# Minibinder mutations against a Betaproteobacteria UspA domain-containing protein

Target sequence: MFKHILIPTDGSAVANKAVKAGIQLAKALGAKVTGYYAVEPMRPHVYGEGHMITNSQMVKAWEERAREYGERQLEILAKSAKAAGVPFNALVTVAETPYEGIIEATKQQKCDAIFMASHGRSGLQGLIMGSVTHKVLAHSTLPVLVYR

Starting binder: SSYKQEQFEALSELFLKNYPGNPKLIRGIEEFGDRMDAAENYREEKKIVYEFIDWLGRFDAEEKRKAQ

The two are predicted to dock like this:
Amino acid sequence: MFKHILIPTDGSAVANKAVKAGIQLAKALGAKVTGYYAVEPMRPHVYGEGHMITNSQMVKAWEERAREYGERQLEILAKSAKAAGVPFNALVTVAETPYEGIIEATKQQKCDAIFMASHGRSGLQGLIMGSVTHKVLAHSTLPVLVYR
Amino acid sequence: SSYKQEQFEALSELFLKNYPGNPKLIRGIEEFGDRMDAAENYREEKKIVYEFIDWLGRFDAEEKRKAQ
Repeated sequence: MFKHILIPTDGSAVANKAVKAGIQLAKALGAKVTGYYAVEPMRPHVYGEGHMITNSQMVKAWEERAREYGERQLEILAKSAKAAGVPFNALVTVAETPYEGIIEATKQQKCDAIFMASHGRSGLQGLIMGSVTHKVLAHSTLPVLVYR
Repeated sequence: SSYKQEQFEALSELFLKNYPGNPKLIRGIEEFGDRMDAAENYREEKKIVYEFIDWLGRFDAEEKRKAQ
């Protein structure tokens, strides 16, 4: 039986629908929720090594704003969990890739399941499943519920 | 505002602080800002932000050469 569900979001409308559904599932199960947001690091190798200058101020501004954005998205989730009477905590980390961040977050928080959207903010039309969700399914040792 | 819009704003704020009143910077931010406003999806926003980062890097290098 699931007792602690990780619900990742990237702030997209698709992810936010999954968040709301995941909170209702947690309520029905008497589970608690960790909401998770992965901050993408600024990638100087792609933009700076040969032709673009990346400095520590740009990296800092990028990551601080991304963290603030993630915190705002998780506050939306927290309000939904509170309204449903579901115990909730928020987690934001910097992760090289979102799927690795999700897997590590489940270990750190001792989650026993993942509930996530089929797609993220890229929203590629015609794809059955987004690349983050596909990689979570391939790498998770925990049950994964995908909301379509 | 979207995630990439937030990234655009953070970088713009940093450079405006570092180069106050610079007309080339202001014009560049306005032109990229217009493109961000017209973007229809995350993929377009991401492309514009990465082009902006590249442009900012070249702008910064040129301004540092002028100051030497």

All structures and binding changes described here were predicted by computation, not measured.

## Helix 1 and the aromatic contacts

L14G/N18Y, placed in the starting baseline, shifted predicted binding very unfavorably. In binder helix 1, Leu14 had rested against target Gln57, Met58 and Ala61, while Asn18 hydrogen-bonded to Gln57. The mutant could not be placed reliably. Glycine removes a nonpolar side chain and favors helices poorly, but neither mutation was tested alone.

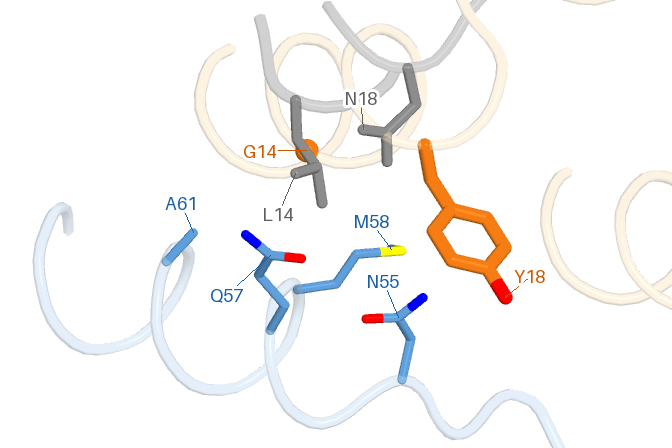
L14G/N18Y near target Gln57, Met58 and Ala61, with old side chains in gray, new ones in orange and target residues in blue. In every panel, a dashed line is a polar contact in that particular model; the description keeps to bonds found in a majority of the models.

In silico, Y3F lowered affinity. Binder Phe3 kept the tyrosine's contacts with target Ala66, Tyr69 and Arg121, but binder Glu6 and Glu9 lost their salt bridges to target Arg65. The hydroxyl may have helped seat helix 1, though the contacts did not show how.

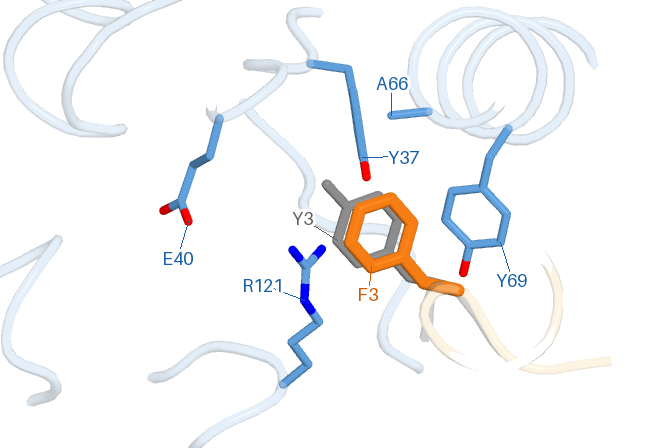
Y3F beside target Ala66, Tyr69 and Arg121.

F15I/R43V/Y50W/R58I yielded a binder expected to grip far less firmly than the baseline. Binder Phe15 had touched target Met58, and in helix 3, binder Arg43, Tyr50 and Arg58 had met target Leu124, Trp62 and, faintly, His51, respectively. No dependable complex emerged to separate the four effects.

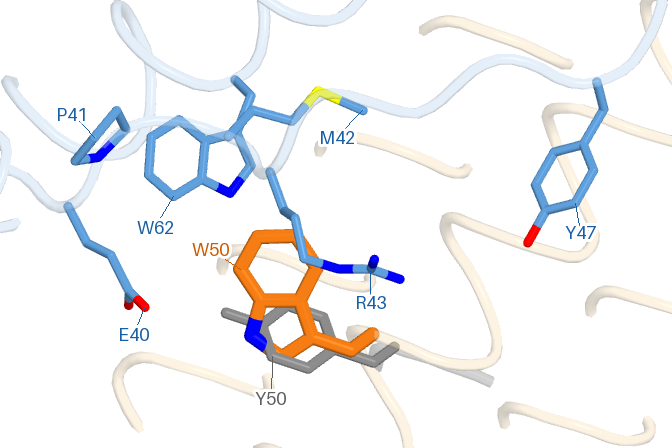
Y50W with target Met42, Arg43, Tyr47 and Trp62.

Relative to the baseline, S1K/Q7P/E9L/E13M greatly weakened the modelled association and left the binder's position uncertain. Binder Ser1 had only grazed target Tyr69, but Gln7 had lain against target Trp62, and Glu9 and Glu13 had paired with target Arg65. A helix-breaking proline and the removal of two acids were both plausible causes.

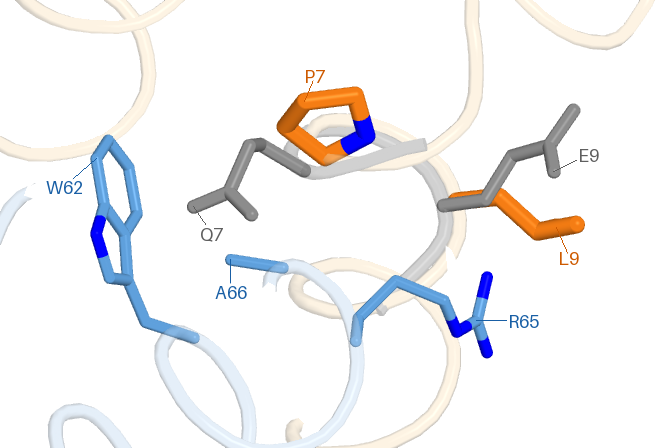
Q7P/E9L near target Trp62, Arg65 and Ala66, with the mutant laid onto the earlier design's pose.

Introducing F15Y shifted predicted binding unfavorably. The ring still reached target Met58, but binder Glu6 lost its hydrogen bond to the backbone of target Arg65, and binder Val49 left target Trp62. The added hydroxyl perhaps disturbed how the helices sat.

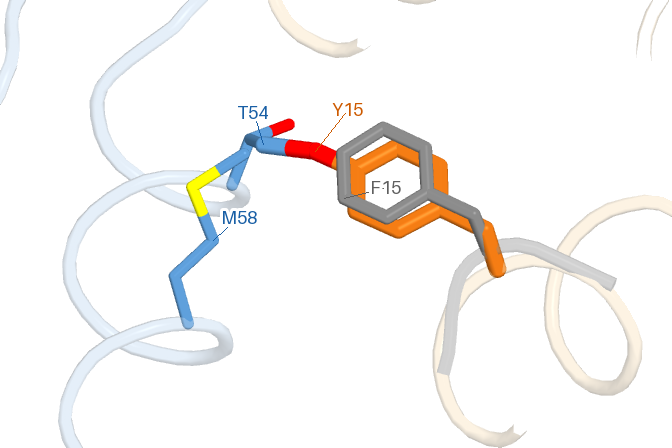
F15Y beside target Thr54 and Met58.

In silico, E6D/L14A lowered affinity sharply, with no credible bound arrangement. Binder Glu6 had formed salt bridges with target Arg65 and Arg72 and leaned on Tyr69. Aspartate keeps the charge with less reach, while alanine offers less surface than Leu14 to target Met58 and its neighbors. Either shortening could have mattered.

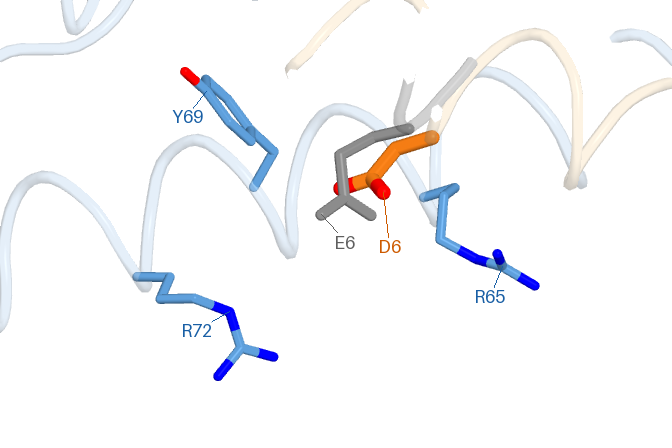
E6D facing target Arg65, Tyr69 and Arg72.

K4R/Q7L/L11E/R43Y gave a binder predicted to hold on far less firmly, and its placement was unresolved. Binder Lys4 had brushed target Trp62, Gln7 had packed against it, and binder Arg43 had met target Leu124. Binder Leu11 had covered target Met58 and Trp62, a greasy patch likely to disfavor glutamate, although that mutation was not isolated.

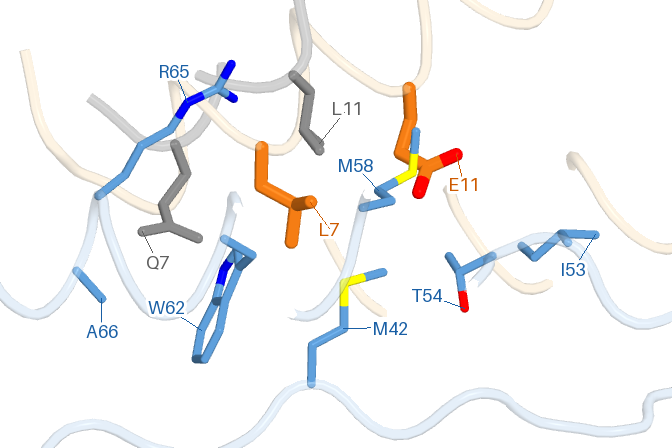
Q7L/L11E near target Met58, Trp62 and Arg65.

## Helix 3 and the target's loops

Relative to the baseline, Y42E strengthened the predicted association and was carried forward. Binder Tyr42 had hydrogen-bonded to target Arg121 and packed against it and Ser122. Glutamate made a salt bridge with Arg121 instead, suggesting that this loop preferred a complementary charge. Binder Tyr50 also gained packing and a backbone hydrogen bond with target Arg43, and binder Asp54 reached target Met52.

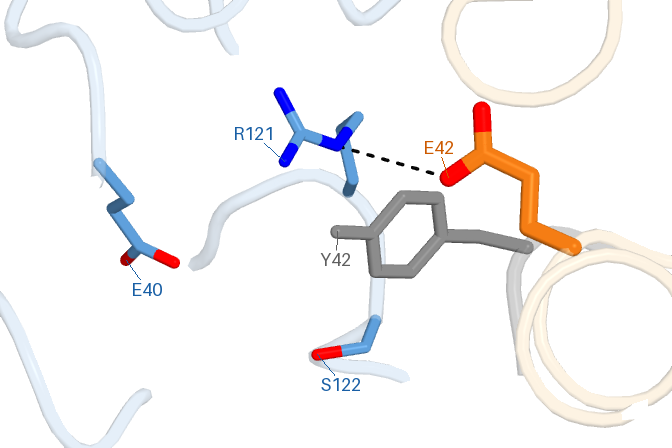
Y42E beside target Glu40, Arg121 and Ser122.

R58A, placed in this new baseline, moved computed binding unfavorably. Binder Arg58 had only skimmed target His51 and Ile53. Alanine made no lasting contact, and binder Asp54 lost target Met52, so the long side chain may have helped hold this loop against helix 3.

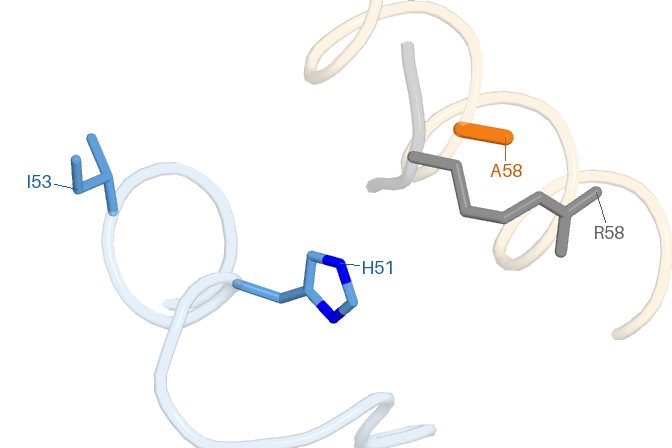
R58A near target His51 and Ile53.

In silico, D54N left affinity about the same and was not adopted. Binder Asn54 lay against target Met52 as aspartate had, suggesting that this contact did not need the charge.

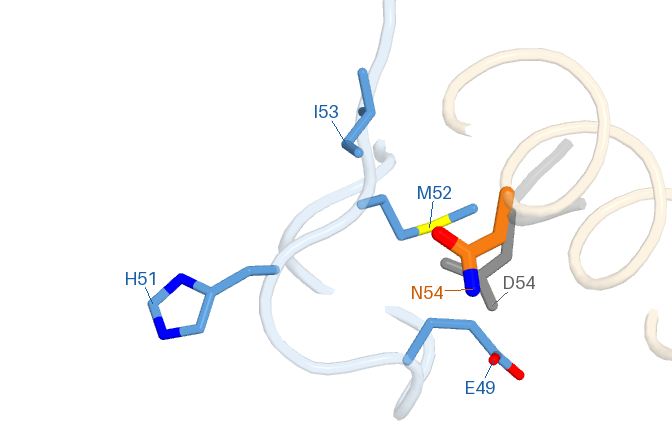
D54N beside target His51, Met52 and Ile53.

Q7H/Y50A produced a binder expected to grip much less firmly than the baseline. Binder His7 still touched target Trp62 but lacked the hydrogen bond Gln7 had by then made to its backbone. Binder Tyr50 had bonded to the backbone of target Arg43 and packed against Arg43, Pro44, Met52 and Trp62, whereas alanine reached only Tyr47. Binder Tyr3 also lost target Ala66. Removing the Tyr50 ring was a likely cause, though it was not tested separately.

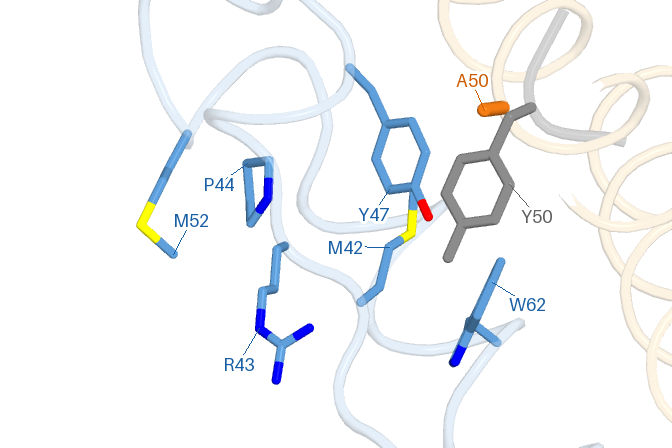
Y50A among target Arg43, Pro44, Tyr47, Met52 and Trp62.

## Around target Trp62 and Arg65

Relative to the baseline, Q7I/E9Q/K46R/I53V strengthened the modelled association, and all four mutations were kept. Binder Ile7 exchanged the backbone hydrogen bond for broader packing across target Trp62, Arg65 and Ala66, while Gln9 gave up the salt bridge to Arg65. Binder Arg46 met target Tyr47, where lysine had found no regular partner. Binder Val53 retained target Met42 and Trp62 but lost Met58. Elsewhere, binder Lys4 paired with target Glu40, and binder Tyr50 gained target Tyr47. Added packing may have outweighed the lost polar bonds, but no single mutation could be credited.

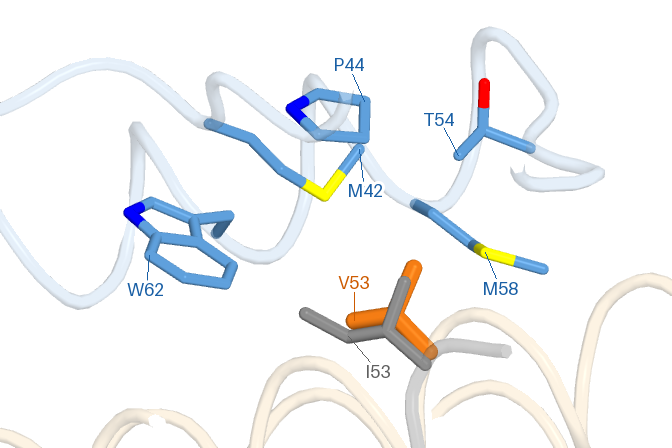
I53V among target Met42, Met58 and Trp62.

E13R, placed in the updated baseline, shifted predicted binding unfavorably. Binder Glu13's salt bridge to target Arg65 disappeared, arginine found no stable partner, and binder Glu6 lost its hydrogen bond to the Arg65 backbone. Replacing attraction with like-charge repulsion was the probable reason.

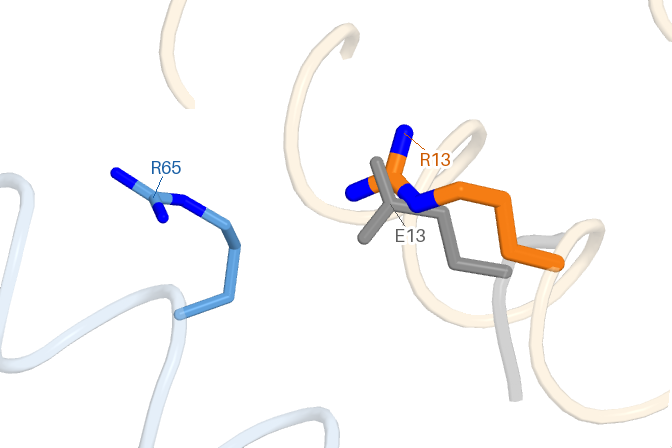
E13R facing target Arg65.

In silico, K4M/D54N raised affinity, and this mutant became the baseline. Binder Met4 traded the salt bridge with target Glu40 for packing on Trp62. Binder Asn54 kept target Met52 and added a hydrogen bond to the backbone of target Ile53, which an amide can donate and a carboxylate cannot. Binder Tyr3 regained target Arg121, while binder Arg46 came close to that same positive charge. D54N's earlier neutrality hinted at a role for Met4, but the background had since changed.

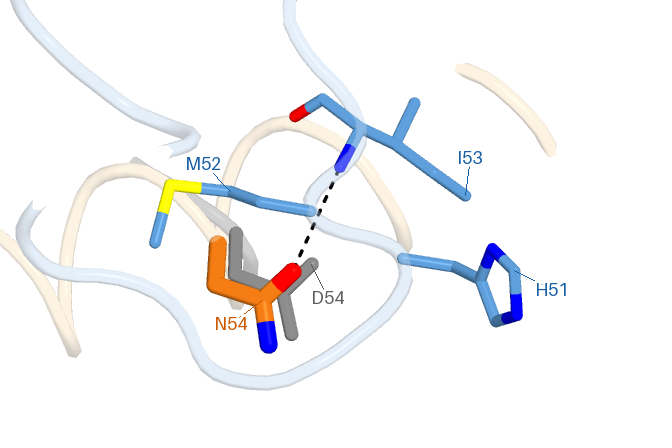
D54N near target His51, Met52 and Ile53.

F15M/K24I yielded a binder predicted to grip about as firmly as the baseline, and it was not retained. Binder Met15 lost the phenylalanine's contact with target Met58, and position 24, in helix 2, stayed out of the interface. Binder Glu6 also lost its salt bridge to target Arg65. The contacts did not explain why these losses were tolerated.

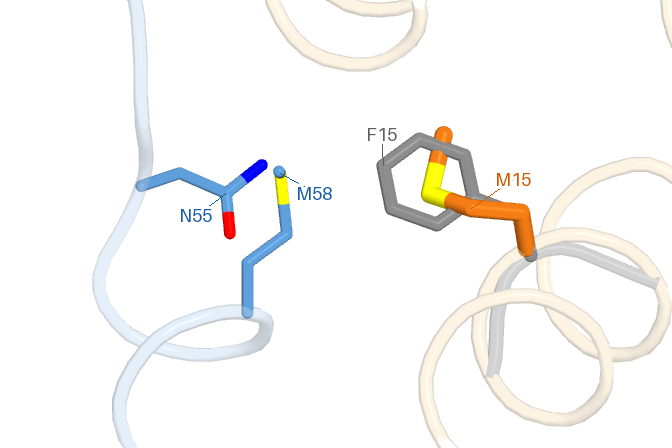
F15M near target Asn55 and Met58.

Relative to the baseline, E6R/L11F/N18L/E42N greatly weakened the predicted association. The binder adopted a different pose. Its Arg6 merely brushed target Pro44 and His45, and Asn42 had no consistent partner, so the salt bridges from these positions to target Arg65, Arg72 and Arg121 were gone. Binder Phe11 extended from target Met58 to Met42 and Trp62, while Leu18 met target Arg65 and Tyr69 in place of the hydrogen bond to Gln57. The lost acids may have helped orient the binder, but the four effects were inseparable.

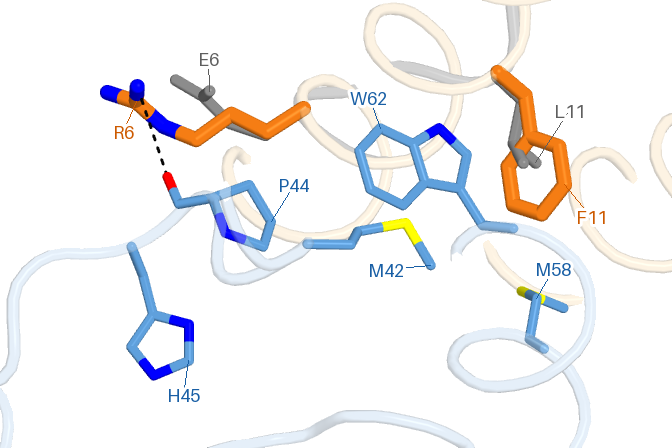
E6R/L11F with target Met42, Pro44, His45, Met58 and Trp62, with the old binder laid onto the new pose.

## What the target wants

The best design carried K4M/Q7I/E9Q/Y42E/K46R/I53V/D54N. It had a confidently modelled interface and was predicted to bind far better than the starting binder.

Final binder: SSYMQEIFQALSELFLKNYPGNPKLIRGIEEFGDRMDAAENEREERKIVYEFVNWLGRFDAEEKRKAQ

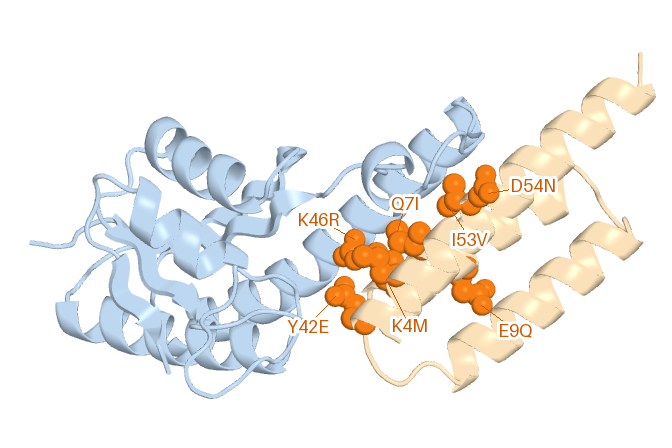
The final complex, with the target in pale blue, the binder in pale orange and side chains that differ from the start as orange spheres.

The predictions favored nonpolar coverage of target Trp62 and Met58, supplied by binder Met4, Ile7, Leu11, Leu14, Val49 and Val53. Binder Tyr50 linked that patch to the backbone of target Arg43, and tyrosine was preferred over phenylalanine at position 3. Around this core, they favored glutamates facing the target's arginines: binder Glu6 toward Arg65 and Arg72, Glu13 toward Arg65, and Glu42 toward Arg121. The acid at position 9 appeared dispensable. At the edges, binder Asn18 and Asn54 supplied hydrogen bonds, and binder Arg46 ended up paired with target Glu40.

Single mutations argued against arginine at binder position 13, tyrosine at 15 and alanine at 58. On weaker evidence from combined mutations, the predictions also disfavored shrinking Leu14 or Tyr50, shortening or reversing the acid at 6, placing a charge at 11, and putting proline in helix 1.